# Nanobody designs against an Actinomycetota histidine kinase

Target, a histidine kinase from an Actinomycetota bacterium (possibly a single domain): MLVEPTEPRERIVLECTRVCDRLRTLNSSRLATIADDTHDIAQRILLLDLRLEGRPVRDLPRLGDEVLEAQLRVVVADLLAVAGPNDDAVLAEAADALTDLRKSLP

Starting nanobody (VHH), numbered sequentially along the chain: DVQLVESGGGSVQAGGSLRLSCAASGRTSGIRYMAWFRQAPGKEREFVVAIHRKFGFTSYADSVKGRFTISVDNAKDTVYLQMNSLKPEDTAVYYCAATNSPSVRPEDMQYWGLGTQVTVSS

Predicted complex (target, then binder):
């Protein structure tokens, strides 16, 4: 029986892994159906990272669909690196966003 | 191809509340964000709030955080703006906007409503 983590950092790692594993298995046609959603979630996680750093909002570049997994992994890693012990609410928001994306995947 | 119609504007005393609605019609399936902007006389149009239609995450202007709440009813293609603790500074024409763009900047909005007047008297 798998135990779903409740700690935000553990949730983020698990959900990011689940999303990225699924993205790797999609052919280009199926990936295209979720590409804008994936980009929007990655953009949101970048926003959360920039907010914690106190930096201005910036756009995540919209590149080819094939790099979306890598972009997602990077923004997640950056958020986890910057988050401190008082940032659980922000981390929970990121985890929820990743869960919602996972539930939308074909 | 997309039309946005605002409603719910009016006049209230400071400290009061109003609820705005924006109904979208037409080819709404591609809309990623819906947003509210406002424009007071003699000022530039300013961002108030946006919501992602599918995932529901929100971004609020600092001036309205804690007082305004956006929500979406995707079955009706309608967004709502609950405005509490209204101040005279909130007096403006409020515009509904929508975009297929990943950005919610005014220049990235593709569709605009005609606006609804909100007046807050002291």
């Amino acid at each position: 029986m798998l135990v779903e983590p409740t700690e935000p950092r553990e949730r983020i790692v698990l959900e990011c892994t689940r999303v990225c594993d699924r993205l790797r298995t999609l052919n280009s046609s199926r990936l295209a159906t979720i590409a804008d959603d994936t980009h929007d979630i990655a953009q949101r996680i970048l926003l959360l990272d920039l907010r914690l750093e106190g930096r201005p909002v910036r756009d995540l570049p919209r590149l080819g669909d094939e790099v979306l997994e890598a972009q997602l992994r990077v923004v997640v890693a950056d958020l986890l690196a910057v988050a401190g012990p008082n940032d659980d609410a922000v981390l929970a928001e990121a985890a929820d966003a990743l869960t919602d994306l996972r539930k939308s995947l074909p | 191809d997309v039309q946005l119609v605002e409603s719910g504007g009016g006049s209230v005393q400071a400290g009061g509340s109003l609820r705005l609605s924006c109904a979208a019609s037409g080819r709404t399936s591609g809309i990623r964000y819906m947003a509210w902007f406002r424009q007071a006389p003699g000022k530039e149009r300013e961002f108030v709030v946006a919501i992602h239609r599918k995932f529901g995450f929100t971004s609020y202007a600092d001036s309205v955080k804690g007082r305004f709440t956006i929500s979406v009813d995707n079955a009706k293609d309608t967004v709502y703006l609950q405005m509490n603790s209204l101040k005279p500074e909130d007096t403006a024409v409020y515009y509904c906007a929508a975009t297929n763009s990943p950005s919610v900047r005014p220049e990235d909005m593709q569709y605009w409503g005609l606006g609804t007047q909100v007046t807050v008297s002291s």

Every structure and outcome here is a computed prediction, not a laboratory result.

## 1. Positions 32, 102 and 105

With arginine 32 to alanine, proline 102 to leucine and arginine 105 to tyrosine, predicted recognition of the target was far poorer than in the parent, here the starting design. No reliable pose emerged. In the parent, CDR1's Arg32 had formed salt bridges with target Asp36 and Asp40, and CDR3's Arg105 with target Asp59, while Pro102 only grazed the surface. Removing two positive charges opposite aspartates was the likely cost.

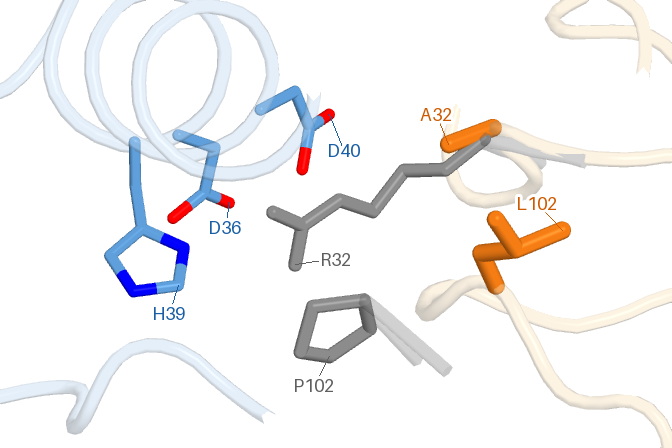
Arginine 32 to alanine and proline 102 to leucine, overlaid on the parent's pose near target Asp36, His39 and Asp40, with old side chains gray, new ones orange and target residues blue. Dashes in these pictures mark polar contacts in a single prediction; a bond that most other predictions lack is treated as absent in the text.

## 2. Position 101

For the serine 101 to isoleucine variant, the interface was predicted to bind worse. Neither side chain at this CDR3 position held a steady target contact. Binder Tyr33 gained packing against target Asp40, so the contacts did not explain the decline.

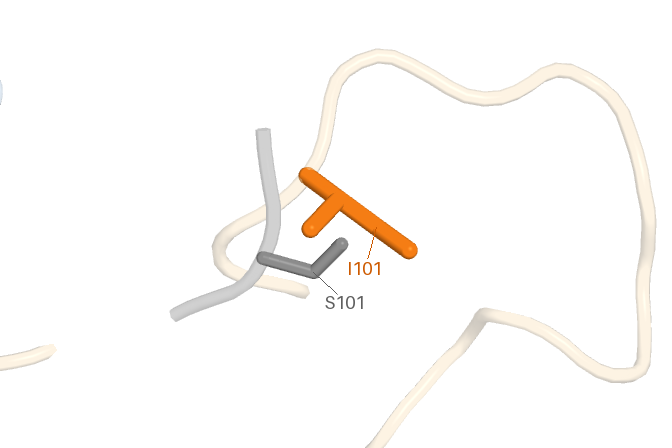
Serine 101 to isoleucine, with no target residue near enough to draw.

## 3. Position 59

Modelling serine 59 to alanine suggested poorer binding. This CDR2 serine had hydrogen-bonded to target Arg44, whereas alanine, lacking a hydroxyl, made no lasting contact. The neighbouring backbone hydrogen bond from binder Thr58 to Arg44 also disappeared, suggesting that the hydroxyl helped anchor this stretch.

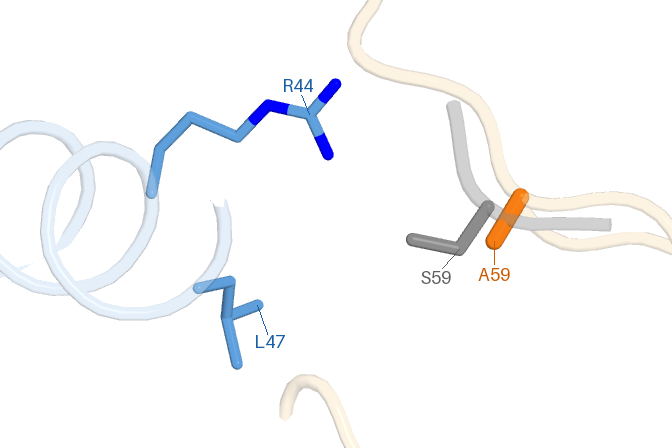
Serine 59 to alanine beside target Arg44 and Leu47.

## 4. Positions 55 and 58

Phenylalanine 55 to tyrosine with threonine 58 to tryptophan produced much looser predicted binding than the parent. The complex could not be placed with confidence. In CDR2, Phe55 had rested against target Asp37, Ile41 and Asp100, and Thr58 had bonded to target Arg44 through its backbone. The added hydroxyl or the bulky indole could have disturbed that fit.

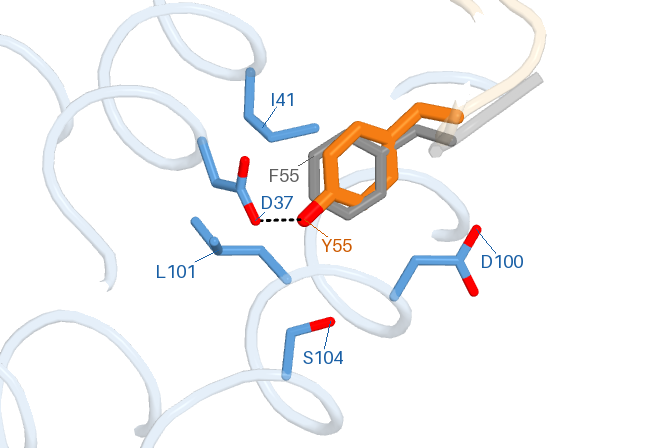
Phenylalanine 55 to tyrosine near target Asp37, Ile41 and Asp100.

## 5. Positions 52, 59 and 102

The edits were histidine 52 to asparagine, serine 59 to arginine and proline 102 to tyrosine, and predicted affinity worsened sharply. In CDR2, Asn52 kept histidine's hydrogen bond to target Asp40 but not its packing. Binder Arg59 exchanged the bond to target Arg44 for a salt bridge with target Asp59, and Tyr102 lay against target His39 and Arg62. These new contacts made the loss hard to explain, although placing an arginine near Arg44 may have been unfavorable.

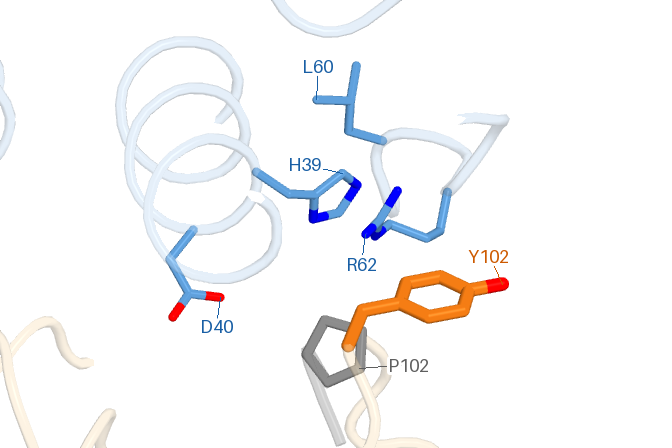
Proline 102 to tyrosine near target His39, Asp40 and Arg62.

## 6. Position 57

In the phenylalanine 57 to glycine variant, predicted recognition was far poorer than in the parent, with no dependable pose. The CDR2 ring had packed against target Arg44, whose long side chain suits an aromatic partner. Glycine removed that surface and may also have loosened the backbone.

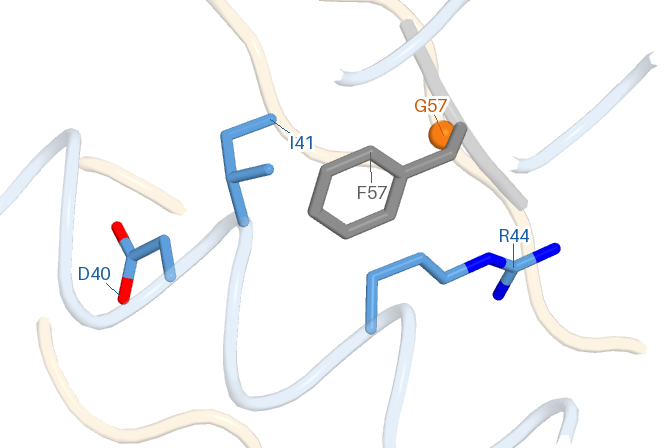
Phenylalanine 57 to glycine, overlaid on the parent's pose near target Asp40, Ile41 and Arg44.

## 7. Positions 55 and 58

With phenylalanine 55 to tyrosine and threonine 58 to isoleucine, the interface was expected to bind worse. Tyr55 preserved the ring's packing and added a hydrogen bond to target Asp37, but binder Lys54 stopped packing on that same aspartate. Ile58 kept the backbone bond to target Arg44. Because a pose survived with Tyr55 here, tryptophan probably contributed to the larger loss in design 4.

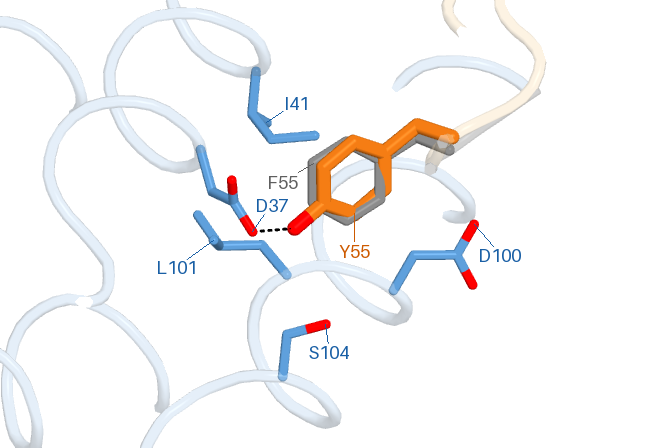
Phenylalanine 55 to tyrosine beside target Asp37, Ile41 and Asp100.

## 8. Position 54

Modelling lysine 54 to serine suggested much poorer binding, and the pose became uncertain. This CDR2 lysine had both packed against target Asp37 and formed a salt bridge with it. Short, neutral serine offered neither the reach nor the charge, which probably explained the loss.

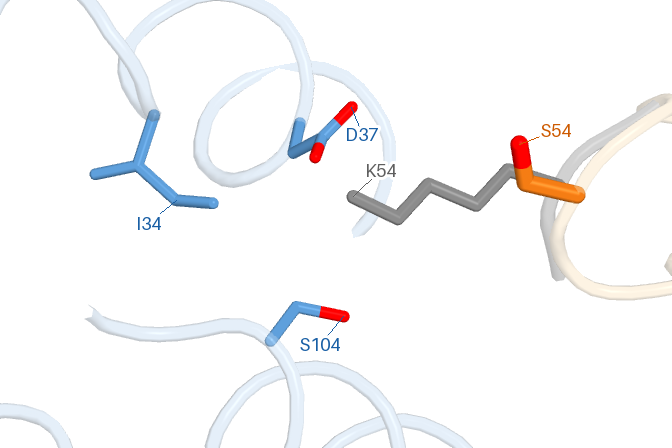
Lysine 54 to serine, overlaid on the parent's pose near target Ile34, Asp37 and Ser104.

## 9. Positions 32 and 105

Arginine 32 to histidine with arginine 105 to histidine produced far looser predicted binding than the parent. Again no convincing pose was found. Histidine is shorter and mostly uncharged at neutral pH, making it a poor substitute in the salt bridges to target Asp36, Asp40 and Asp59. Which arginine mattered more remained unresolved.

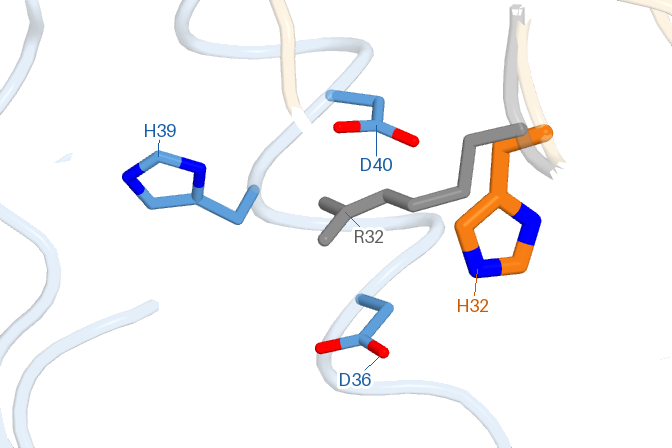
Arginine 32 to histidine, overlaid on the parent's pose near target Asp36, His39 and Asp40.

## 10. Position 59

The edit was serine 59 to threonine, and predicted affinity improved. Threonine kept the hydrogen bond to target Arg44. Its extra methyl may have steadied the hydroxyl or filled a little space, though the residue gained no new contact to confirm this. This design became the parent.

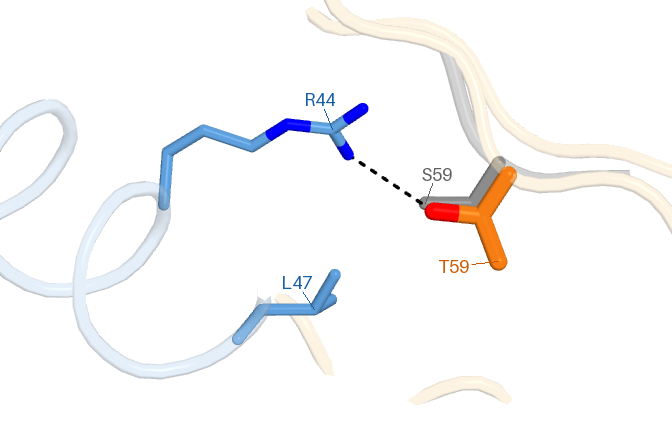
Serine 59 to threonine beside target Arg44 and Leu47.

## 11. Position 57

In the phenylalanine 57 to isoleucine variant, predicted recognition fell far below the parent's. No trustworthy pose remained. In the new parent, the ring had covered target Ile41, Arg44 and Ala97. Taken with the glycine result, this suggested that the site needed a broad, flat ring, and that hydrophobicity alone was insufficient.

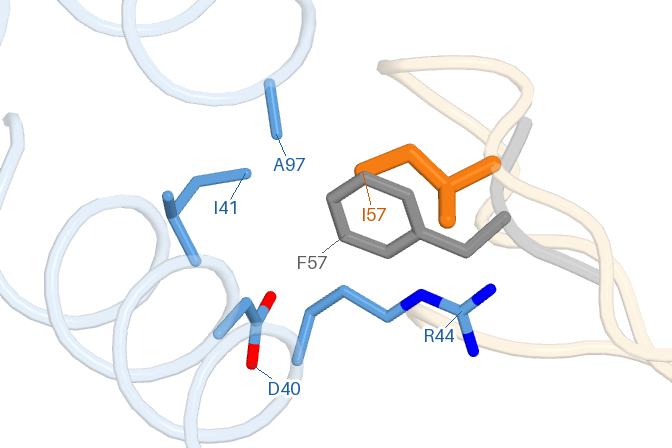
Phenylalanine 57 to isoleucine near target Ile41, Arg44 and Ala97.

## 12. Positions 54, 55 and 102

With lysine 54 to glutamine, phenylalanine 55 to leucine and proline 102 to tyrosine, the interface was predicted to bind much worse, without a settled pose. The edits removed the charge facing target Asp37, the ring against target Ile41 and the proline that packed on target Gln43. Losing the lysine fitted design 8, but its share could not be separated.

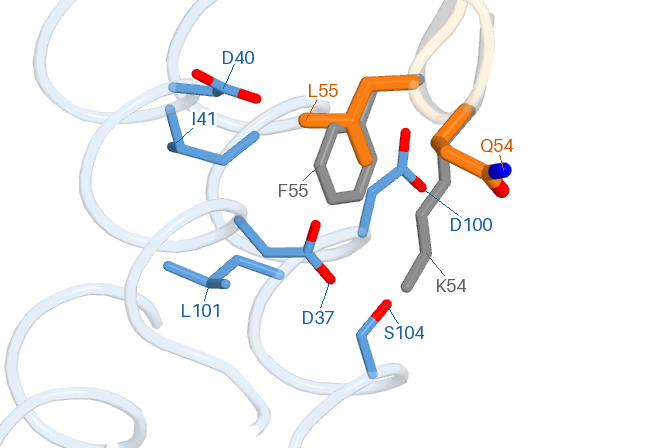
Phenylalanine 55 to leucine and lysine 54 to glutamine, overlaid on the parent's pose near target Asp37, Ile41 and Asp100.

## 13. Positions 32, 33 and 58

Modelling arginine 32 to asparagine, tyrosine 33 to lysine and threonine 58 to isoleucine suggested far poorer binding. Asn32 merely brushed target Asp37 and Asp40, giving up arginine's salt bridges. Lys33 replaced tyrosine's packing on Asp40 with a salt bridge, and Ile58 retained the backbone bond to target Arg44. Moving the positive charge one position along CDR1 apparently did not compensate.

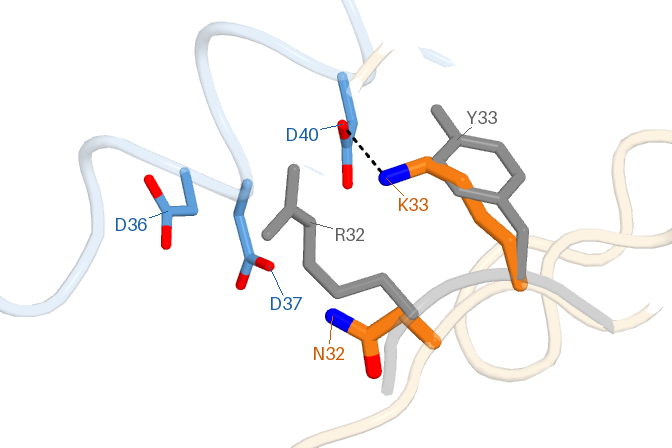
Arginine 32 to asparagine and tyrosine 33 to lysine near target Asp36, Asp37 and Asp40.

## 14. Positions 59, 101 and 102

Threonine 59 to alanine, serine 101 to isoleucine and proline 102 to phenylalanine together produced tighter predicted binding than the parent. The pose shifted. Where proline had packed only on target Gln43, Phe102 also reached target Leu47, Arg58 and Asp59. Ile101 now lay against target Arg62, and Ala59 traded the hydrogen bond to target Arg44 for packing on target Leu47 and Val57.

The binder's framework Phe47 also met Val57, and its Arg32 switched a salt bridge from target Asp36 to Asp37. Binder Phe55 left target Asp100, and Thr58 lost its bond to Arg44. Ala59 and Ile101 had each been unfavorable alone in the starting design, so their value probably depended on this new, more hydrophobic arrangement. All three edits were carried forward.

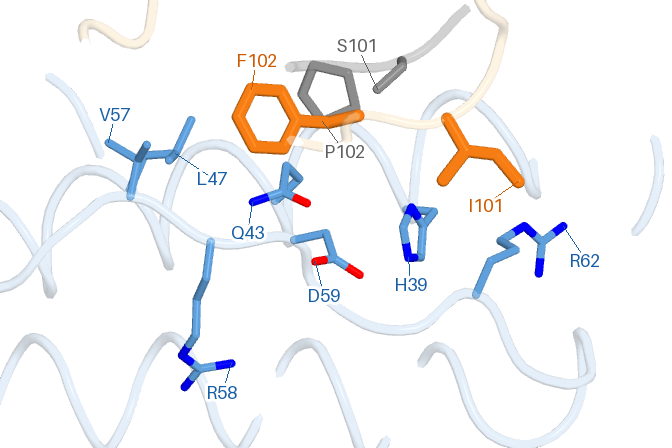
Proline 102 to phenylalanine and serine 101 to isoleucine near target Gln43, Leu47, Asp59 and Arg62.

## 15. Positions 33, 54 and 102

The edits were tyrosine 33 to glutamate, lysine 54 to asparagine and phenylalanine 102 to valine, and predicted affinity worsened greatly. Glu33 lost tyrosine's hydrogen bond and packing with target Asp40, plausibly through charge repulsion. Asn54 scarcely reached target Asp37. As the pose moved, the smaller Val102 packed on Asp40 and target Gln43 but missed the target's Leu47 and adjoining loop. Any of these losses could have contributed.

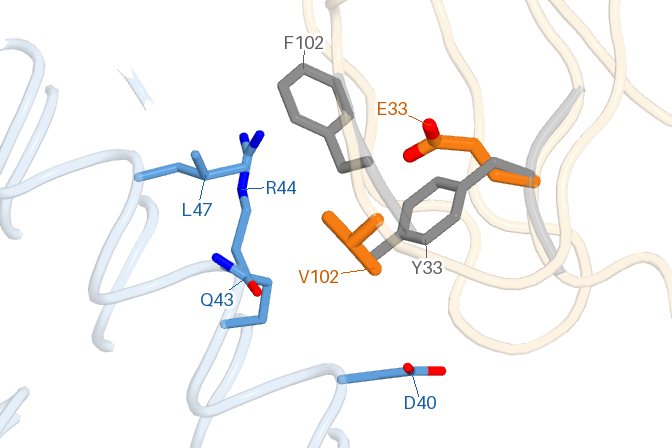
Phenylalanine 102 to valine and tyrosine 33 to glutamate near target Asp40, Gln43 and Leu47, with the parent overlaid on the new pose.

## 16. Positions 52 and 108

In the variant with histidine 52 to asparagine and aspartate 108 to asparagine, predicted recognition improved over the parent. Asn52 again kept the hydrogen bond to target Asp40 without histidine's packing. In CDR3, Asn108 lightly touched target Asp59, where aspartate had made no steady contact. Binder Ser103 and the backbone of Val104 gained hydrogen bonds to Asp59, while Phe102 stopped packing on target Arg58. Removing a negative charge may have let CDR3 settle against that aspartate, though neither edit was tested alone. Both were kept.

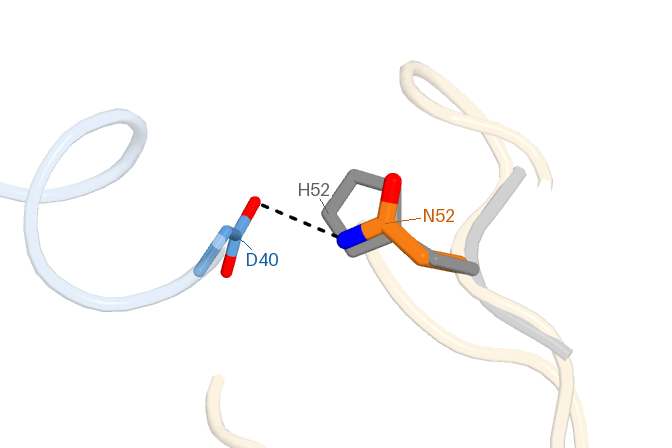
Histidine 52 to asparagine beside target Asp40.

## 17. Positions 52, 59 and 101

With asparagine 52 to histidine, alanine 59 to serine and isoleucine 101 to glycine, the interface was predicted to bind far worse. His52 regained packing on target Asp40, and Ser59 left target Leu47 to bond with target Arg44 again. Gly101 lost the contact with target Arg62. The pose shifted, and binder Tyr33 let go of Asp40. Restoring the early contacts seemed to come at the expense of the newer arrangement.

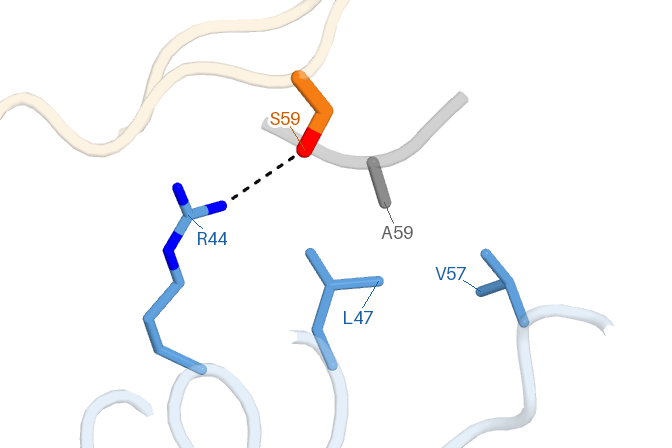
Alanine 59 to serine near target Arg44, Leu47 and Val57.

## The final design and what the target wants

Design 16 was the best overall, with a confidently modelled interface and far better predicted binding than the start. It differed by Asn52, Ala59, Ile101, Phe102 and Asn108.

Final sequence: DVQLVESGGGSVQAGGSLRLSCAASGRTSGIRYMAWFRQAPGKEREFVVAINRKFGFTAYADSVKGRFTISVDNAKDTVYLQMNSLKPEDTAVYYCAATNIFSVRPENMQYWGLGTQVTVSS

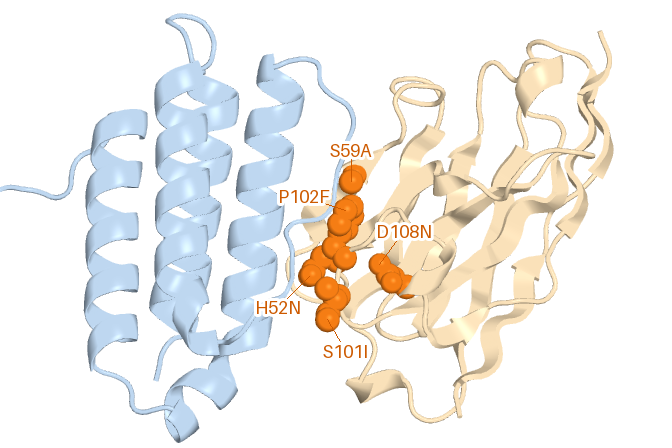
The final complex, with the target pale blue, the binder pale orange and side chains that differ from the start as orange spheres.

The predictions favored long, positive side chains at binder positions 32 and 54, facing the target's helical Asp37 and Asp40, with Tyr33 and Asn52 hydrogen-bonding to Asp40. They also favored phenylalanine at binder positions 55 and 57, covering target Ile41 and Arg44 respectively. The clearest evidence concerned Lys54 and Phe57, where single edits caused large predicted losses.

Toward target Leu47 and the following loop, the predictions favored a nonpolar set taken together: binder Ala59 and Phe102 on Leu47, Ile101 on target Arg62, and Phe47 and Val104 on target Val57. Binder Ser103 and the Val104 backbone supplied hydrogen bonds to target Asp59, with a neutral residue nearby at binder position 108. Binder position 59 depended on context, suiting threonine in the original pose and alanine in the shifted one.

The predictions argued against removing the positive charges at 32 and 54, putting an acid opposite target Asp40, shrinking the aromatic side chains, or judging an edit by an added hydrogen bond or salt bridge alone.